# Nanobody substitutions at the surface of the ribonuclease VapC

The target is VapC, a bacterial ribonuclease and the toxin of a toxin–antitoxin pair.

Target sequence: MSAKLVFVDTSAWIEYLNKTSHPAVKEVEESLMLNTAVTCKIVLAELLQGAKSEKEVELIKDLPSVVKVLEESPVVWQDAGLLANRLRKHGKTISLIDCYLAVLAKENKAAILTLDKHFEVIGNYI

The site lies mainly in the C-terminal part of the chain, where a strand adjoins helices and loops, and includes some residues nearer the N-terminus. The binder is a 126-residue nanobody.

Starting sequence: QVQLQESGGGLVAAGGSLRLSCAASGNVDSIRRYGWYRQAPGKERELVASIASAGRTNYADSVKGRFTISRDNAKNTVYLAMASLKPEDTAVYYCAATAIIFLDFDEPPENIFDYWGQGTQVTVSS

Predicted complex (target, then binder):
């Protein structure tokens, strides 16, 4: 009886933490309620990089208590590099980090929840 | 806000064809995915097909090979072409849309749609 894991990326976390009117906020809330929300260390680092107060830092540091921080397999960075290379050869300039997030989510059977349009492009090549 | 209006429903004989249309208005540039859902009397609403802005499609097993979802970005309209219709396809068909990018590598999109049309009745007679 397992629900689909939901990888919440930096952009979706920002909407949630700021309590905006974006529909992604409801989906983040639902994934937290269902205990299906996952993320990774790079996303947490990006959130900390952008934090504006010590209260925000404390909130972000506490996220791992309610969100699973995914572990990477030994090949995830190699596969991310190969994906980025394939995208470039088809004329798509996509950051290595976005490719890494896509590969990590896929190997963990998680869907990606994001506002970043690059993931729509990645979906066609992964 | 996004508004969706379905059209093209009606009565059709078994084995026949029908083409549903869904016109989107309002903040249509925010839409990342459209879906068609249906609800038969006494049954729960179910996904029939979806299409992302990048063109990736998904279909329910019950309609695969018979139904085709397509999109005309210039007209902000999504279509459901239904062929080889069966009495069990009888339902109210709803157009849905979302501004969320939810990339699922293994399964059809979950119900993440925030905008819904009023529905159009499709009745397939024997």
């Amino acid at each position: 009886m397992s629900a689909k894991l939901v990888f919440v990326d930096t952009s979706a976390w920002i909407e949630y933490l700021n309590k905006t009117s974006h529909p992604a906020v409801k989906e983040v809330e639902e994934s937290l309620m269902l205990n299906t929300a996952v993320t990774c260390k790079i996303v947490l680092a990006e959130l900390l990089q952008g934090a504006k107060s010590e209260k925000e830092v404390e909130l972000i540091k506490d996220l791992p208590s309610v969100v699973k921080v995914l572990e990477e397999s030994p090949v995830v960075w190699q596969d991310a590099g190969l994906l980025a290379n394939r995208l470039r050869k088809h004329g798509k300039t996509i950051s290595l980090i976005d490719c890494y997030l896509a590969v990590l989510a896929k190997e963990n059977k998680a869907a990606i929840l994001t506002l970043d349009k690059h993931f729509e492009v990645i979906g066609n090549y992964i | 806000q996004v508004q969706l209006q379905e059209s093209g429903g009606g009565l059709v004989a078994a084995g026949g064809s029908l083409r549903l249309s869904c016109a989107a208005s309002g903040n249509v540039d925010s839409i990342r995915r459209y879906g068609w859902y249906r609800q038969a009397p006494g049954k729960e609403r179910e996904l029939v097909a979806s299409i992302a802005s990048a063109g990736r499609t998904n279909y329910a097993d019950s309609v695969k090979g018979r139904f085709t979802i397509s999109r005309d970005n210039a007209k902000n309209t999504v279509y459901l072409a239904m062929a080889s219709l069966k009495p069990e396809d009888t339902a109210v068909y709803y157009c849905a849309a979302t501004a969320i990018i939810f990339l699922d590598f293994d399964e059809p999109p979950e119900n993440i749609f925030d905008y819904w049309g009023q529905g159009t009745q499709v009745t397939v007679s024997s």

Both chains are numbered sequentially, without an antibody numbering scheme. Every structure and binding effect described here is a computational prediction, with no experiment behind it. Each variant is built on and compared with the template, the best design so far, and all substitutions are in the binder.

## 1. F105Y and D106P

These CDR3 substitutions add a ring hydroxyl and replace an acid with proline. The starting design has no reliable docking position, so the original contacts are unknown. The predicted effect is negative. The variant is no more firmly placed, leaving the cause open.

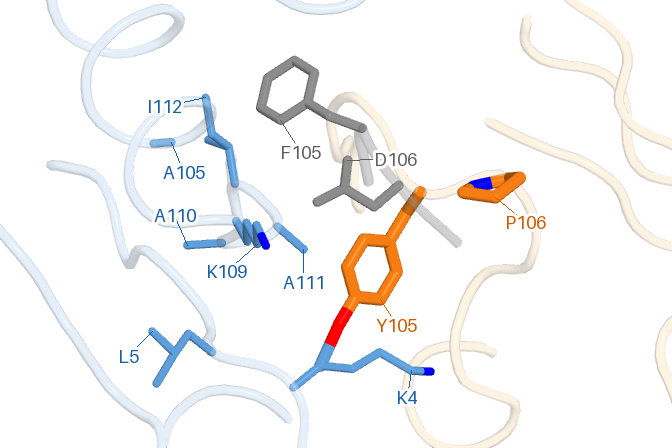
F105Y and D106P near target K4, A105 and I112, with old side chains in gray, new ones in orange and target residues in blue. Dashes in these pictures mark polar contacts in a single prediction; the text follows the consensus of the predictions, so the two can differ.

## 2. F105L and D114E

Again in CDR3, a ring becomes aliphatic and an acid lengthens, both at positions without established contacts. The pair has a negative predicted effect. No dependable complex emerges to explain it.

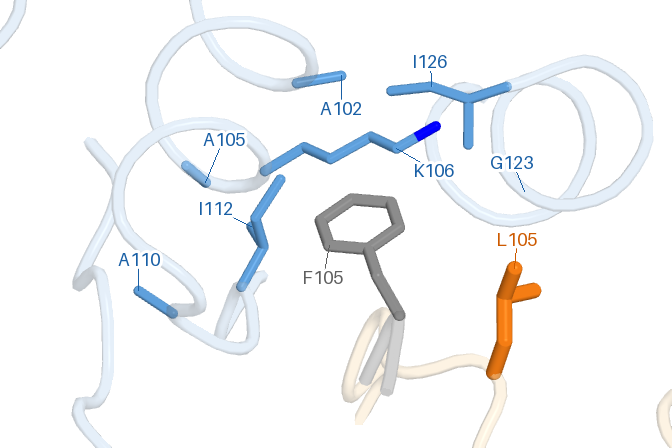
F105L beside target A102, A105, K106 and I126.

## 3. D104A

Alanine removes a CDR3 charge whose partners cannot yet be assigned. The predicted effect is essentially neutral, and the starting design remains the template. With docking still uncertain, this says little about the aspartate's role.

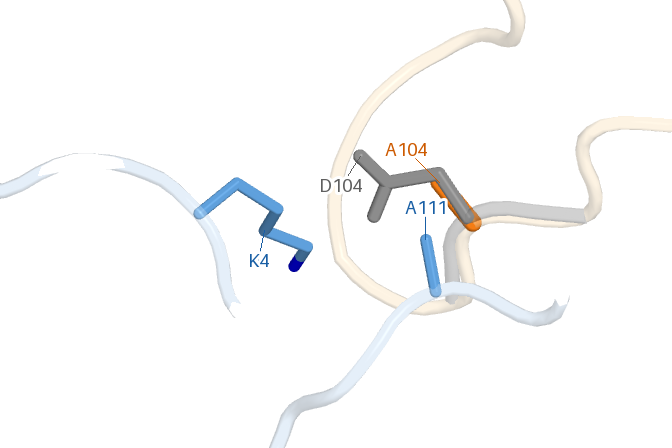
D104A beside target K4 and A111.

## 4. I101V

CDR3 residue I101, also without defined contacts, loses one carbon. The predicted effect is strongly positive, and this variant becomes the template. The nanobody now docks convincingly: V101 forms a backbone-to-backbone hydrogen bond with target T114 and rests against T114 and E120. The shorter side chain plausibly lets the two main chains approach closely enough to pair.

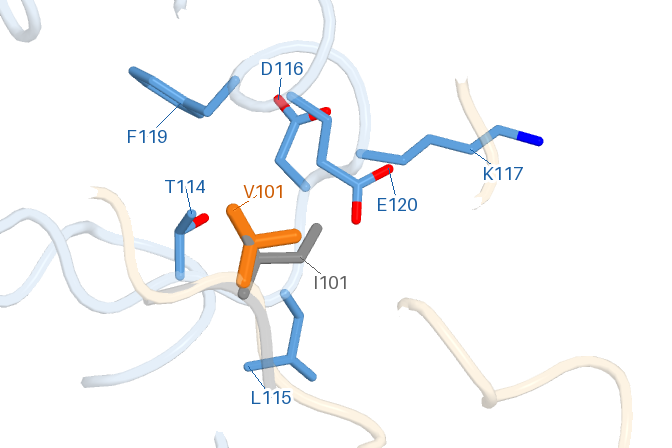
I101V among target T114, F119 and E120.

## 5. F105Y and D114E

In the template, F105 nestles among target A102, A105, K106, I112 and I126, while D114 touches target P23 and lies near the like-charged E27. Changing both has a strongly negative predicted effect. The defined binding position is lost. A hydroxyl may suit the largely nonpolar pocket poorly, or the longer acid may increase repulsion; the two cannot be separated.

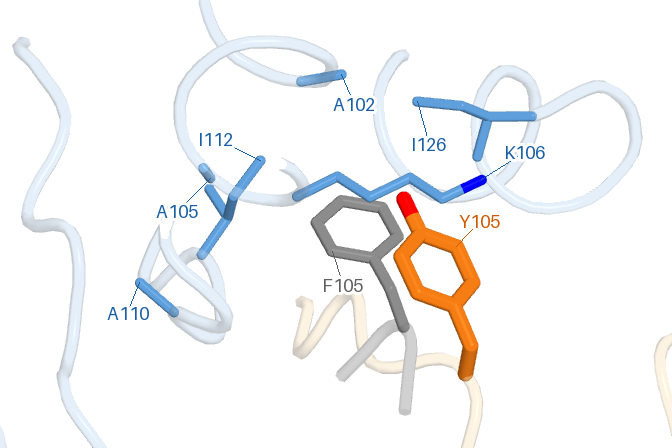
F105Y among target A102, A105, K106, I112 and I126.

## 6. A99E and E110K

Within CDR3, A99 only grazes target H22, P23 and L115, and E110 has no lasting partner. Together the substitutions give a positive predicted effect, and both enter the template. E99 stays peripheral, whereas K110 forms salt bridges with target E27 and E30. Charge reversal opposite this acidic helix is the likelier source of the gain, although it is not tested alone.

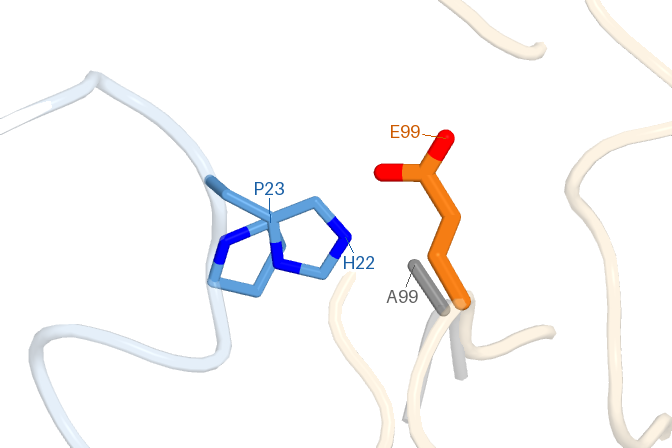
A99E beside target H22 and P23.

## 7. E99D and D104S

E99 skims the same three target residues, while D104 forms a salt bridge with target K4 and lies against A111. Here the predicted effect is strongly negative. D99 contacts target H22, but S104 loses the bridge and scarcely reaches A111. Binder E107 pairs with K4 instead. Losing the acid at 104 is a plausible cause, though D99 may contribute.

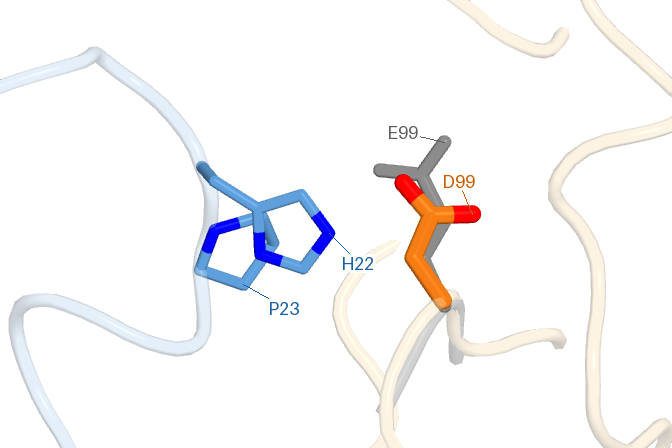
E99D beside target H22 and P23.

## 8. F102M and D114N

F102, in CDR3, covers target V6, A111 and L113, and D114 rests on target P23. The prediction for this pair is negative. N114 keeps its contact, while M102 retains A111 and L113 but misses V6. A flexible chain may cover this patch less well than a ring, but the lost charge at 114 could also matter.

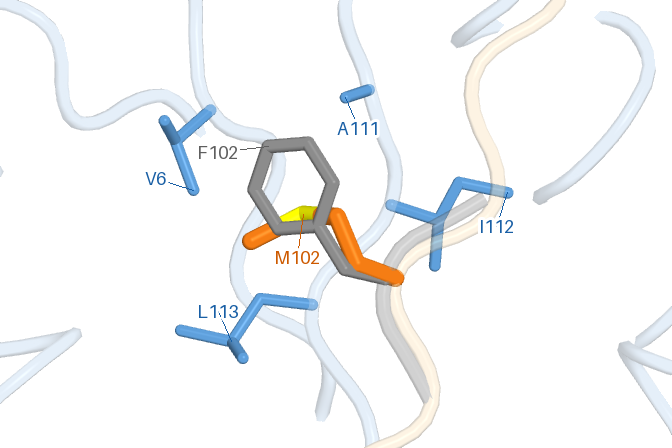
F102M against target V6, A111 and L113.

## 9. F102E

Glutamate alone replaces the ring lying over target V6, A111 and L113. Its predicted effect is strongly negative. The complex can no longer be modelled with confidence, probably because a carboxylate sheds water at great cost and finds no compensating partner among these nonpolar side chains.

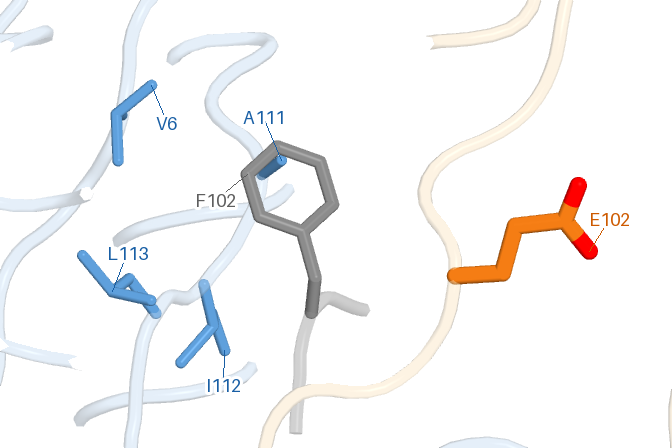
F102E overlaid on the template's complex, beside target V6, A111 and L113.

## 10. A52S and F102H

A52, in CDR2, sits against target E120, and F102 occupies its three-residue patch. The combined predicted effect is positive, so both substitutions are carried forward. S52 still touches E120, while H102 keeps only target A111. The contacts do not explain the gain. Serine offers a potential hydrogen-bond donor near the acid, but neither change is isolated.

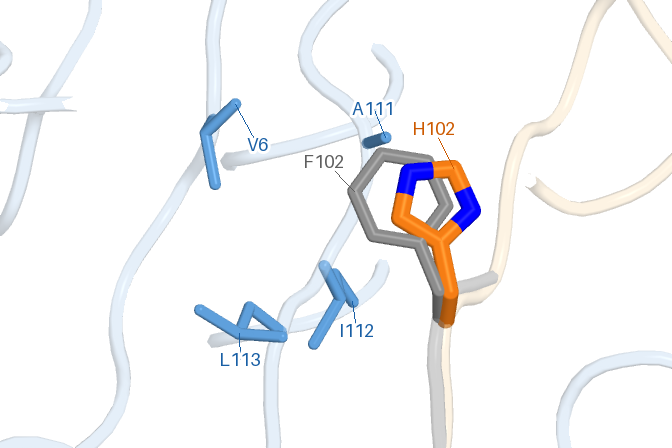
F102H beside target V6, A111 and L113.

## 11. D104T

This single substitution removes the aspartate that bridges to target K4 and contacts A111. A negative predicted effect follows. T104 only brushes those residues. Binder R56, I100 and V101 gain contacts, but H102 leaves target A111, and F105 leaves target A102 and I112. Consistent with the serine variant, the salt bridge appears to hold this stretch of CDR3 in place.

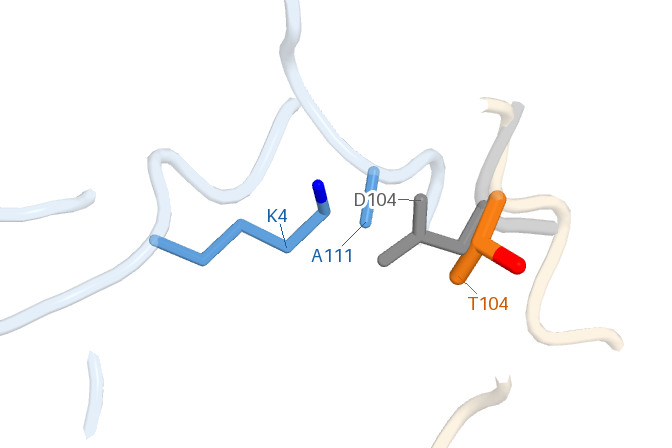
D104T beside target K4 and A111.

## 12. S52H

An imidazole ring replaces the small serine next to target E120. The predicted effect is strongly negative. H52 still meets E120, and binder S53 and I100 gain contacts. However, the salt bridge from binder R33 to E120 disappears, as do the hydrogen bond from binder A54 to target N124 and the contact between H102 and target A111. Since alanine and serine both fit, excess bulk probably displaces the neighbouring loops.

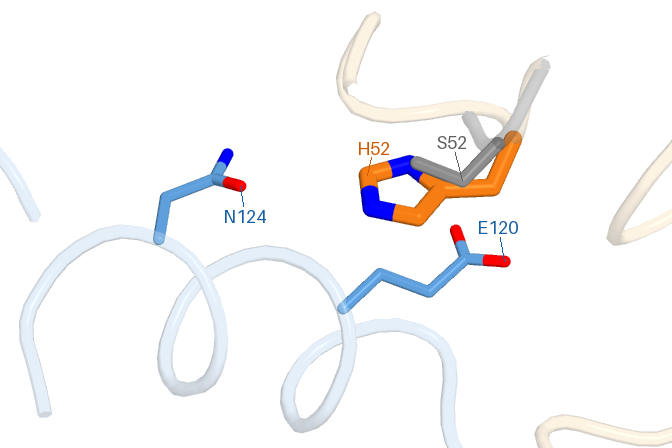
S52H beside target E120 and N124.

## 13. I112V

Binder I112, in CDR3, leans on target E27, and valine shortens it by one carbon. For this variant the predicted effect is negative. V112 retains the contact and binder S52 gains a hydrogen bond to target E120, so the contacts offer no clear explanation.

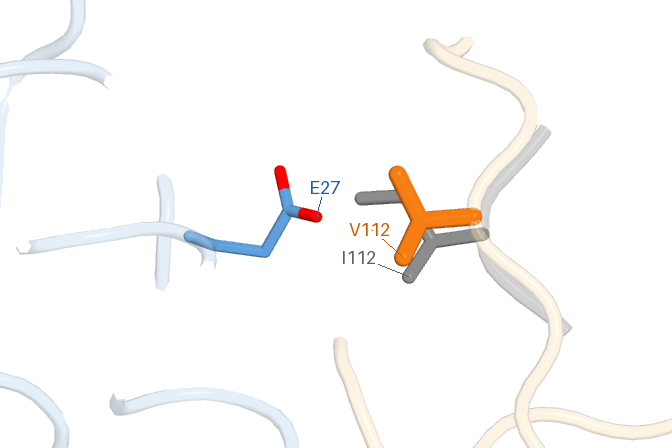
Binder I112V beside target E27.

## 14. H102W

H102 touches only target A111, and tryptophan supplies a larger ring system. The substitution has a positive predicted effect and joins the template. W102 spans target V6, A111 and L113, restoring the coverage seen with phenylalanine. Burial of this nonpolar patch is the likely benefit.

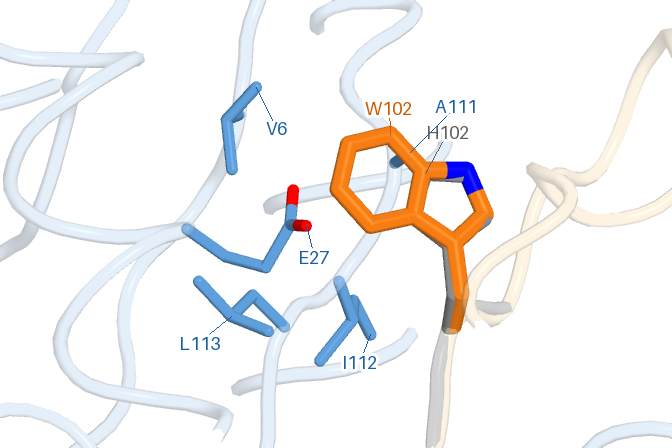
H102W among target V6, E27, A111 and L113.

## 15. E99H and I100L

E99 lies at the fringe of target H22, P23 and L115, while its neighbour I100 contacts target P23 and A24. The predicted effect is negative, and the template stands. H99 remains marginal, and L100 exchanges P23 for target H22, E27 and L113 while keeping A24. Wider contact thus need not help, and the loss cannot be assigned to either substitution.

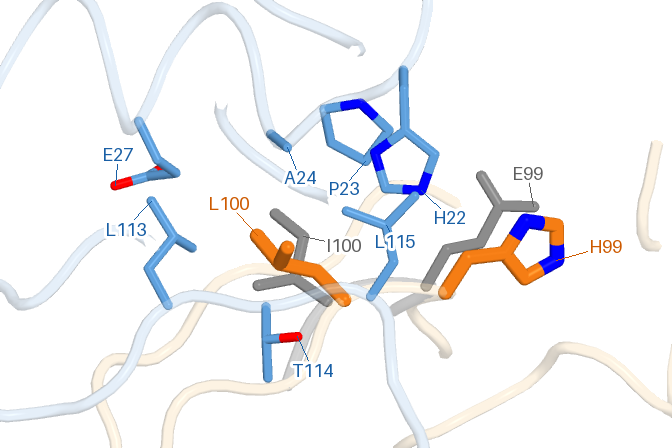
I100L and E99H near target H22, P23, A24, E27 and L113.

## What the predictions favor

The best design is variant 14, which carries A52S, A99E, I101V, F102W and E110K. Its predicted improvement over the start is large, and its interface is modelled with confidence.

Final sequence: QVQLQESGGGLVAAGGSLRLSCAASGNVDSIRRYGWYRQAPGKERELVASISSAGRTNYADSVKGRFTISRDNAKNTVYLAMASLKPEDTAVYYCAATEIVWLDFDEPPKNIFDYWGQGTQVTVSS

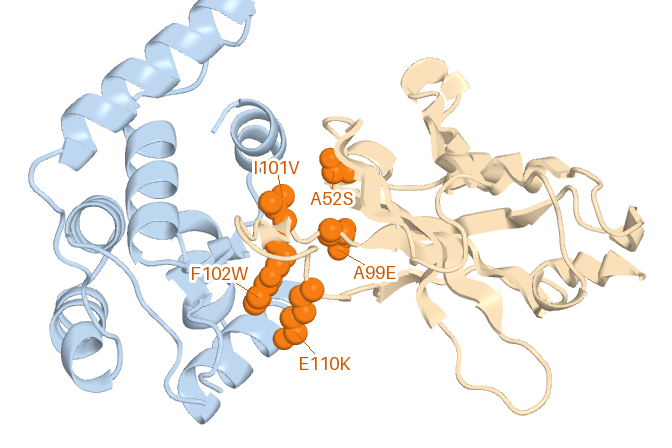
The final complex, with the target in pale blue, the binder in pale orange and side chains that differ from the start as orange spheres.

The predictions favor a CDR3 that runs along the target's strand, with binder V101 and L103 making backbone hydrogen bonds to target T114 and I112. Position 101 prefers compact valine to isoleucine. Position 102 suits a large aromatic over target V6, A111 and L113, and F105 fills the pocket around target A102, A105 and I126.

Complementary charges flank this core: binder D104 and D106 pair with target K4, and binder K110 with target E27 and E30. In CDR2, position 52 needs a small residue, with serine hydrogen-bonding to target E120. Binder A54, R56 and R32 add hydrogen bonds to target N124 and the backbones of G123 and L115, respectively.

The models argue against an acid at binder position 102, bulk at 52, loss of the charge at 104 and shortening of I112. Replacements at 100, 105, 106 and 114 appear only in unfavorable pairs, so the case for keeping those residues is less direct.